# Side-chain replacements in a minibinder against a transposase InsH domain protein

The target is a transposase InsH N-terminal domain-containing protein from Bacillota.

Target sequence: MLQRYQEDRRHIETTVKIDDLVPEDHLVRKLEKAIDFSFIYDMVKDLYSPDHGRPSLDPVVLFKMYLIRYIFGIRSMRETVEQIRTNVAYRWFLGLSLHDPVPHHSTPSKNYTRRFAGTDVFQKIFSRILEEAFQHGLVDPSVVFVDSTHVKASANKRKFTTEMAEVEAKAYQDELEKEIERDRIAHGKSPLPPENDKKKTRNQSQ

Starting binder sequence: MNLEEMTLREVIIEWKTLRFERAYQIMEYQDIVFDSSSREERREARREIRELRREIREVYAYLLERIERER

Predicted complex (target, then binder):
């Protein structure tokens, strides 16, 4: 039997939880699990003076809007707000119900001008958020390098991530060795032998 | 910025800093590119985005070369 489009079901009221509408493997769920956004409140508390009587946008919501825009490649904050308005996964991530208004697209830049301009706090917070997402494999580090033409990003992404991990581990090891040597000199001890030929011989037990 | 005077760790830190701090600057110029009614403002913003992306690419290209030399 042929089934026809007969009624506009857009007007049927249904009770749902937004949490039920967001797939368990959605990127926003992975971001929420991977990143603890609560550090933002400690970093901005002096910029959000209690003597200002005007309600302000929750700084976690603010940074999550920028994260949505960055990760999903949305070209402007105006377009970001338009997508949030109709996207249940983005509403879920921001903590907005279906009835909550989405912040106006100018609110993030006005908040930046009023609270963050002249400081490095915004950049420190956003960099930390992106670094945590990167460490969990949730952002493509090559996104800022790629224009709109096609690129084989997946192969370059995997090689890039591996090399960065090796470089970071090496740099951390070298800095630790320098700290140990400075401590020994400060306490009147002889310098340790150079490590140029003996990296594999460090006896560090776990 | 003078990358040749930096240690490898300093280059890694600089590249991470550029990537993430520049992300906000690029987004700010992108708002102008897509929302401004001024053709001159849009053209200037596109130029600034290209320069920011070029700077990031240069530091990244140097980092890869530096990793290869120190393997």
């Amino acid at each position: 039997m042929l089934q026809r489009y007969q009624e506009d079901r857009r007007h049927i009221e249904t009770t749902v939880k937004i949490d039920d509408l967001v797939p368990e493997d959605h990127l926003v769920r992975k971001l929420e699990k991977a990143i603890d956004f609560s550090f933002i409140y400690d970093m901005v508390k002096d910029l959000y003076s209690p003597d200002h009587g005007r309600p302000s946008l929750d700084p976690v919501v603010l940074f999550k809007m920028y994260l949505i825009r960055y990760i999903f490649g949305i070209r402007s904050m105006r377009e970001t707000v338009e997508q949030i308005r109709t996207n249940v996964a983005y509403r879920w991530f921001l903590g907005l119900s279906l009835h909550d208004p989405v912040p106006h697209h100018s609110t993030p830049s006005k908040n930046y001008t009023r609270r963050f301009a002249g400081t490095d706090v915004f950049q420190k917070i956003f960099s930390r958020i992106l670094e945590e997402a990167f460490q969990h494999g949730l952002v493509d580090p090559s996104v800022v390098f790629v224009d709109s033409t096609h690129v084989k990003a997946s192969a370059n992404k995997r090689k890039f991530t591996t090399e960065m991990a090796e470089v970071e581990a090496k740099a951390y090891q070298d800095e630790l060795e320098k700290e140990i040597e400075r401590d020994r000199i400060a306490h009147g001890k002889s310098p340790l032998p150079p490590e140029n030929d003996k990296k594999k011989t460090r006896n560090q037990s776990q | 910025m003078n990358l040749e005077e930096m240690t490898l760790r300093e280059v890694i830190i600089e590249w991470k800093t550029l990537r993430f701090e520049r992300a906000y600057q690029i987004m700010e110029y992108q708002d102008i590119v897509f929302d401004s009614s001024s053709r001159e403002e849009r053209r200037e913003a596109r130029r600034e985005i290209r320069e920011l992306r070029r700077e990031i690419r240069e530091v990244y290209a140097y980092l890869l070369e530096r990793i290869e030399r120190e393997r």

None of these binders has been made or tested; all structures and binding effects are predictions.

## 1. W15R

With W15R introduced, the binder's predicted affinity for the target holds about steady. Tryptophan lies against target F145, F160 and M164, whereas arginine, in a shifted pose, touches target A165 and forms a salt bridge with E168. The new charge pair may offset the lost nonpolar packing. The starting design is kept.

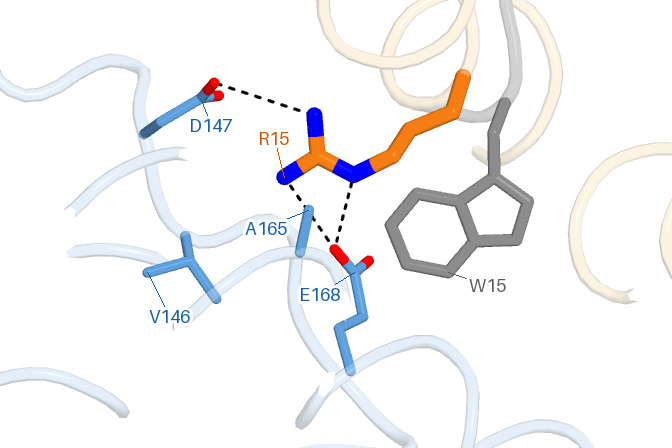
W15R with the old binder laid onto the new pose, the old side chain gray, the new one orange, and target V146, A165 and E168 blue. Dashes in these pictures mark polar contacts in a single prediction; the description keeps to bonds found in a majority of the models.

## 2. F20S + F34K

The predicted outcome of F20S + F34K is a loss of binding. Binder F20 ordinarily covers target S127, L130 and E131, while F34 rests against target R75. The candidate cannot be placed reliably. Serine probably leaves its patch uncovered, and lysine may repel the arginine. Neither is kept.

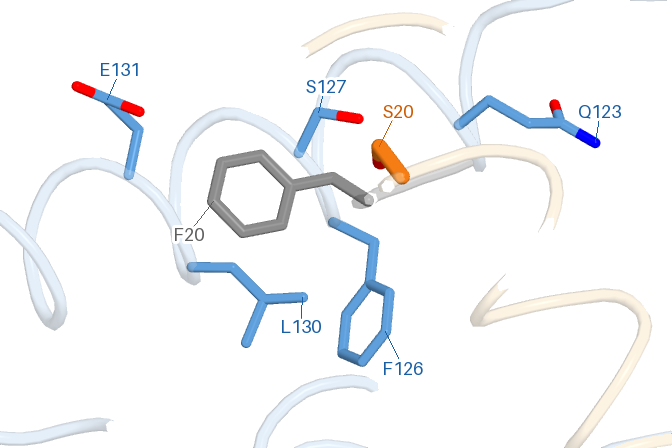
F20S overlaid on the earlier pose, beside target S127, L130 and E131.

## 3. F20K + L63M

F20K + L63M is expected to weaken the complex and is set aside. No dependable binding geometry emerges. Lysine could in principle pair with target E131, but seems a poor substitute for a ring against L130. The second replacement alters the binder's contact with target M164 and may share the responsibility.

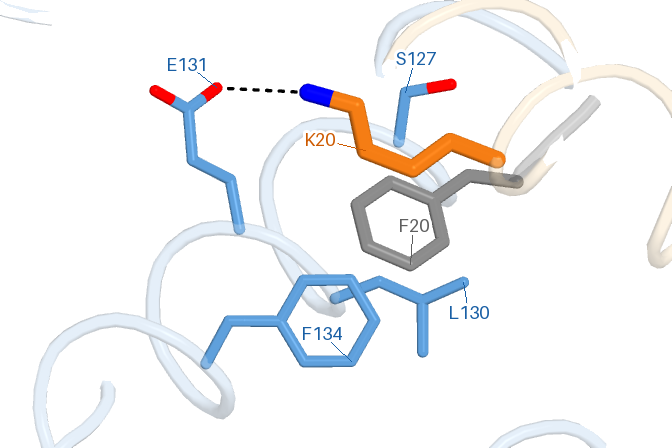
F20K beside target S127, L130, E131 and F134.

## 4. Y24F + M27Q

With Y24F + M27Q introduced, computed affinity falls sharply, and the candidate is dropped. In the starting design, Y24 meets target Y66, Y112 and F122, and M27 nestles among target Y66, R69, Y70 and F126. The new arrangement is uncertain. Burying a polar amide among rings is plausibly costly, although the missing tyrosine hydroxyl could also matter.

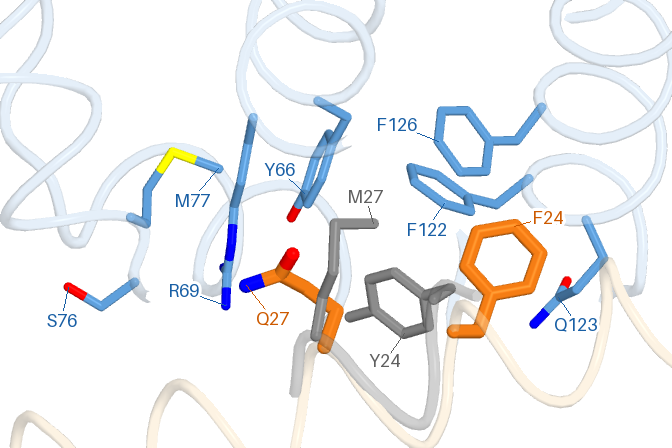
Y24F + M27Q overlaid on the earlier pose, with target Y66, R69, F122 and F126.

## 5. M27R + F34R

The modelled outcome of M27R + F34R is a large loss of binding. The candidate has no well-defined pose, but the old one would put one arginine in the aromatic pocket beside target R69 and the other against target R75. Charge burial and repulsion are both likely penalties. The starting design stands.

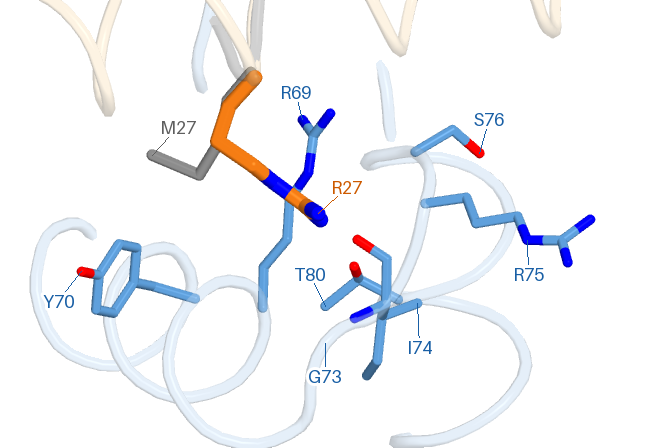
M27R overlaid on the earlier pose, near target R69, Y70 and R75.

## 6. L8V + D35A

L8V + D35A is expected to loosen the complex and is not retained. Binder L8 has no lasting target contact, while D35 forms a salt bridge with target R78. Removing that carboxylate is the likelier cause, though the candidate's own contacts remain unresolved.

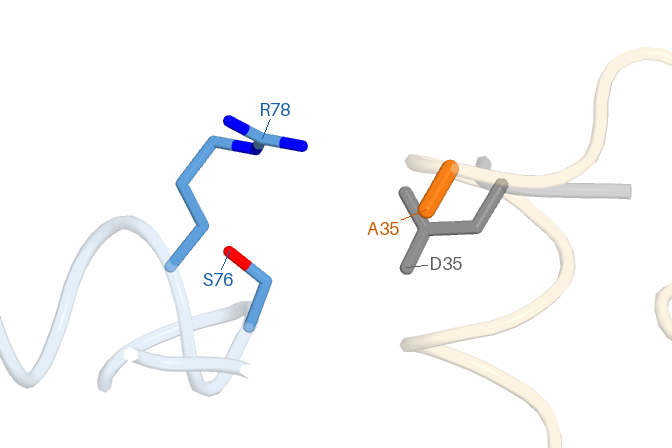
D35A beside target S76 and R78.

## 7. R9P + D31V

With R9P + D31V introduced, predicted affinity drops steeply, and no trustworthy pose remains. Valine cannot reproduce binder D31's salt bridge to target R69 or its hydrogen bond to the target M77 backbone. Binder R9 only grazes target E175, but proline may distort the binder's first helix. Both replacements are discarded.

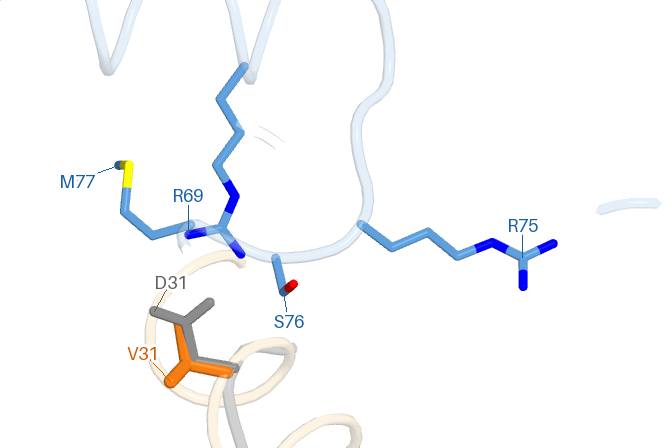
D31V overlaid on the earlier pose, near target R69, S76 and M77.

## 8. L8F + I12L

The predicted outcome of L8F + I12L is a gain in binding. Where L8 has no steady partner, F8 reaches target V167, K170 and A171; L12 keeps isoleucine's contact with target V167. The pose shifts, and binder R19 takes over from K16 in pairing with target E131. Added nonpolar packing may explain the gain, though neither replacement is tried alone. This candidate becomes the best design so far.

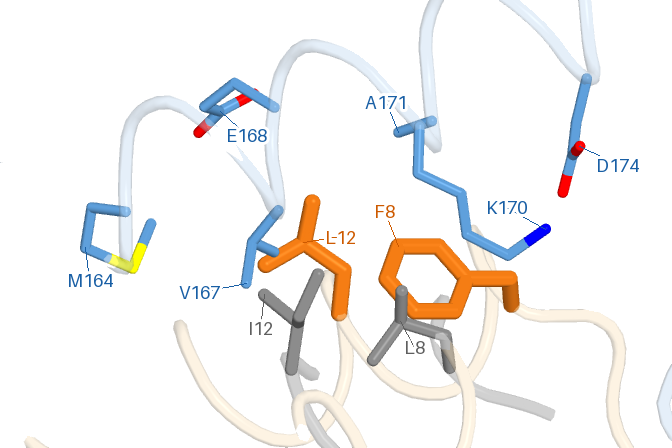
L8F + I12L beside target M164, V167, K170 and A171.

## 9. R19K + R71Q

R19K + R71Q is expected to strengthen the complex. Binder position 19 trades a salt bridge with target E131 and packing against F134 for contact with target P141, including a hydrogen bond to its backbone. Binder position 71 stays peripheral, brushing target N156 instead of E166.

The binder also resettles: F8 leaves its previous partners for target E163, and R9 pairs with target E163 and E166. The benefit may therefore lie partly in this rearrangement. Both replacements are carried forward.

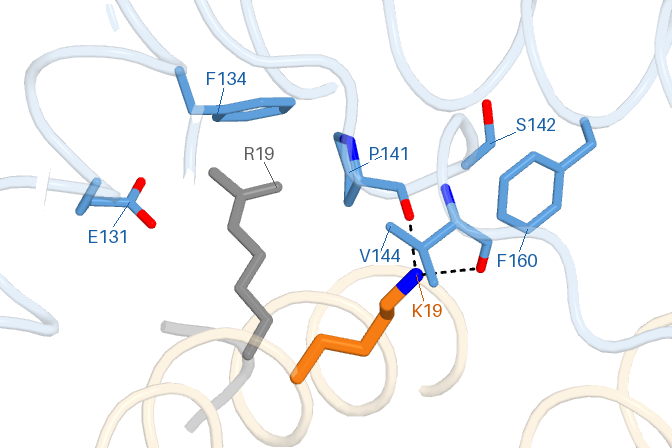
R19K among target E131, F134, P141 and S142.

## 10. F8V + E68R

With F8V + E68R introduced, modelled affinity falls far below that of the best design so far. Valine loses the ring's contact with target E163 and merely skims D183. Reversing the charge at binder position 68 removes a salt bridge to target K152, and in the shifted pose binder R9 loses its acidic partners too. Either replacement could be responsible, and neither is kept.

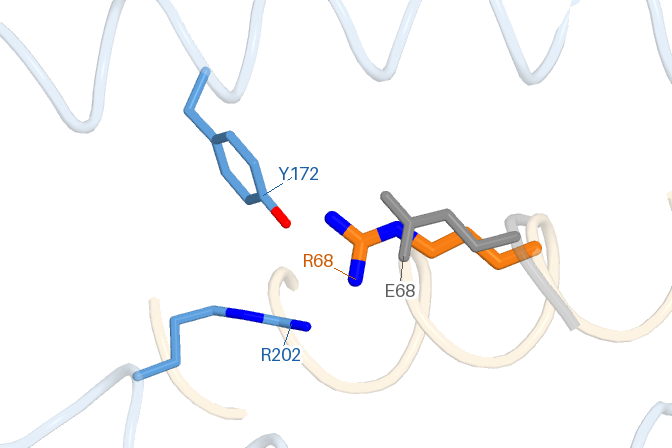
E68R with the old binder laid onto the new pose, near target Y172 and R202.

## 11. D31E + L64Q

The computed outcome of D31E + L64Q is a large loss of binding, so the pair is rejected. The candidate's placement is unclear. Because binder L64 scarcely reaches target N156, suspicion falls on glutamate, which keeps the charge but may be too long to engage both target R69 and the M77 backbone.

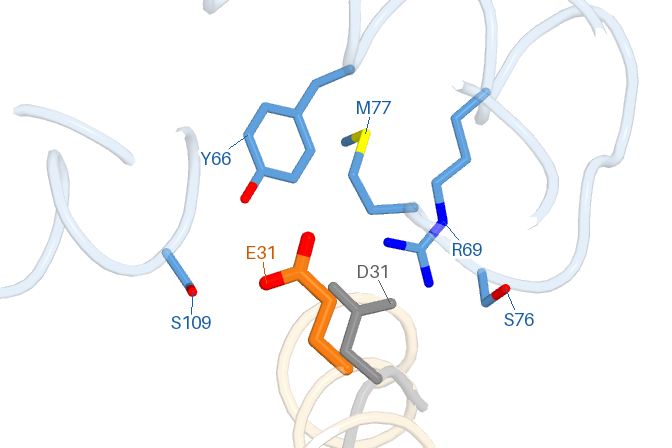
D31E overlaid on the earlier pose, with target Y66, R69 and M77.

## 12. E21A + F34W

E21A + F34W is expected to weaken the complex greatly and is not adopted. Alanine settles against target Q123, which glutamate only brushes, and tryptophan keeps the contact with target R75 but loses S76. These small local differences hardly explain the result. The accompanying pose shift may matter more, since it separates binder R9 from target E163 and E166.

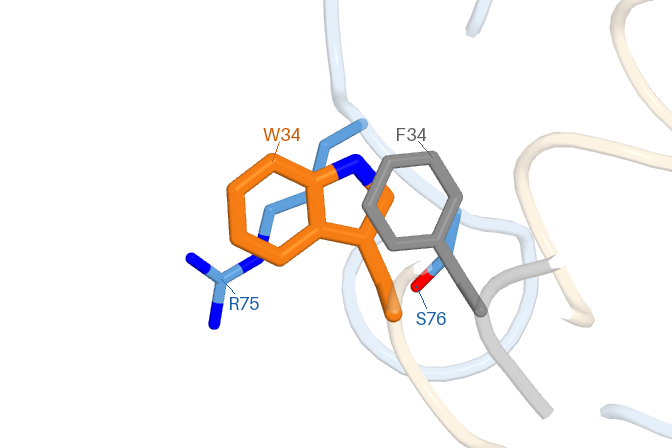
F34W beside target R75 and S76.

## 13. L12E + E21D

With L12E + E21D introduced, predicted affinity declines steeply. Binder L12 sits against target F160, E163 and M164, whereas glutamate finds no stable partner, plausibly because this nonpolar, acid-edged patch disfavors a negative charge. Binder D21 gains a hydrogen bond to target S127, but the pose moves and binder F8 and R9 lose target E163. The best design so far is unchanged.

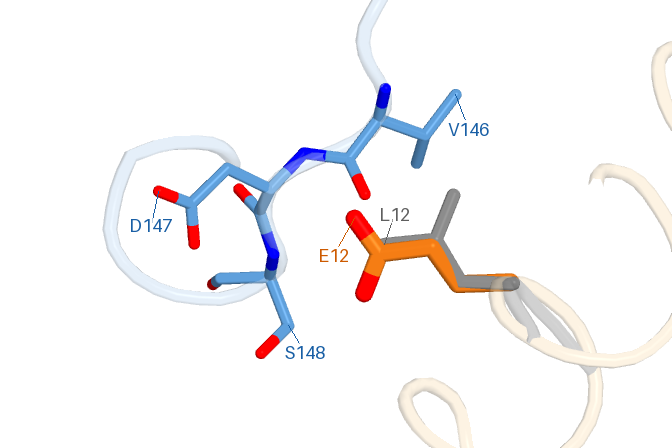
L12E with the old binder laid onto the new pose, near target V146, D147 and S148.

## 14. M27A + D35A

The expected outcome of M27A + D35A is a large loss of binding. No reliable pose is found, but alanine is presumably too short to fill the pocket lined by target Y66, Y70 and F126, and it cannot form a salt bridge with target R78. The two costs cannot be separated, and the candidate is dropped.

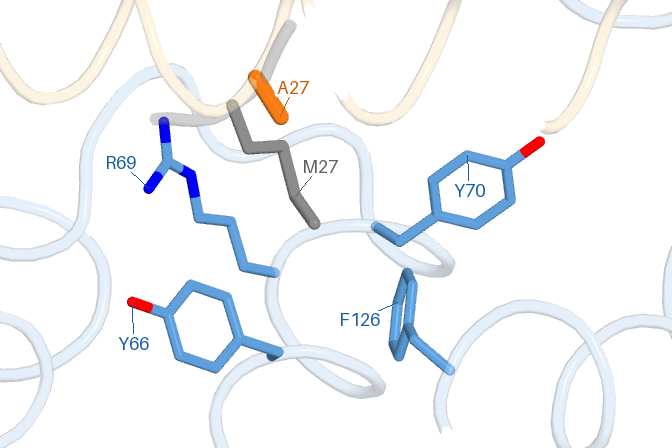
M27A overlaid on the earlier pose, among target Y66, R69, Y70 and F126.

## 15. R9K

R9K is expected to strengthen the complex. Lysine keeps the salt bridge to target E166 and the packing against V167, while giving up E163. Farther along the helix, binder Y24 exchanges target Y112 for F126, and binder Q25 gains a hydrogen bond to target Q123. The gain belongs to this single replacement, though its own contacts do not explain it; lysine may let the helix seat better. This is now the best design so far.

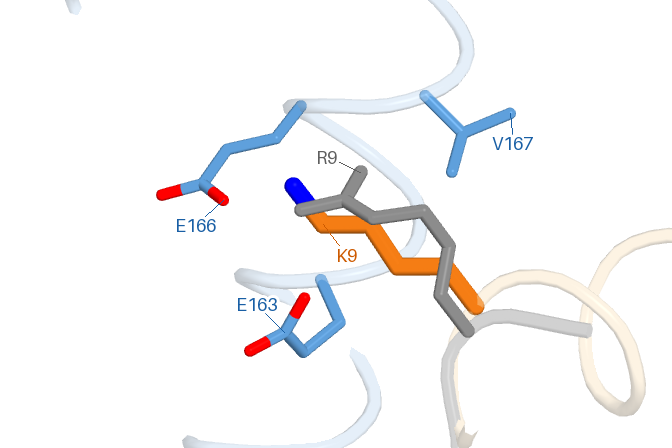
R9K beside target E163, E166 and V167.

## 16. A23N + M27Y

With A23N + M27Y introduced, computed affinity falls sharply, and the binding geometry becomes uncertain. Binder A23 and M27 both lie against target Y70 and F126. A larger, polar asparagine and a rigid tyrosine may crowd that shared site. Neither is kept.

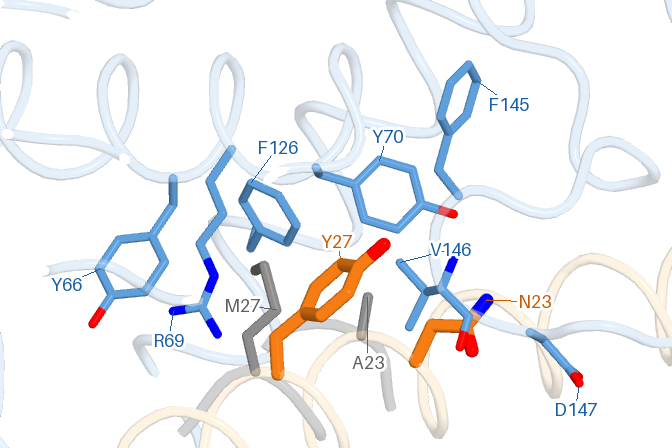
A23N + M27Y overlaid on the earlier pose, with target Y66, R69, Y70 and F126.

## What the target wants from a binder

The best design overall is candidate 15, which carries L8F + R9K + I12L + R19K + R71Q. Its interface is modelled with confidence, and it is predicted to bind far better than the start.

Final binder sequence: MNLEEMTFKEVLIEWKTLKFERAYQIMEYQDIVFDSSSREERREARREIRELRREIREVYAYLLERIEREQ

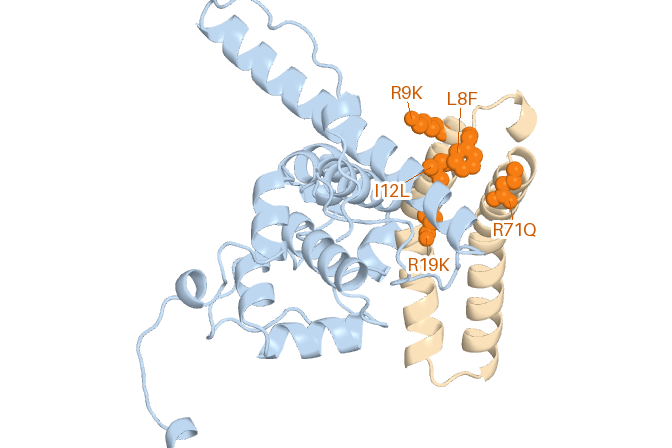
The final complex, with the target pale blue, the binder pale orange and side chains that differ from the start as orange spheres.

The predictions favor an interface carried mainly by the binder's first helix, although most preferences are inferred from paired replacements. At its center, small A23, aromatic Y24 and flexible, nonpolar M27 fit the target's cluster of Y66, Y70, F122 and F126, while binder F20 covers target L130 and F134. Toward one end, binder aspartates 31 and 35 pair with target R69 and R78, and phenylalanine 34 rests on target R75.

Toward the other end, the favored binder sets hydrophobic F8, L12 and W15 against the target helix spanning K159 to M164, though arginine is tolerated at 15 in the starting design. Binder lysines 9 and 19 reach target E166 and the P141 backbone, respectively.

The predictions argue against polar residues at binder positions 12 and 20, a larger residue at 23, and proline within the helix. They also discourage exchanging M27, removing or lengthening the acid at 31, removing it at 35, and placing positive charge or extra bulk at 34.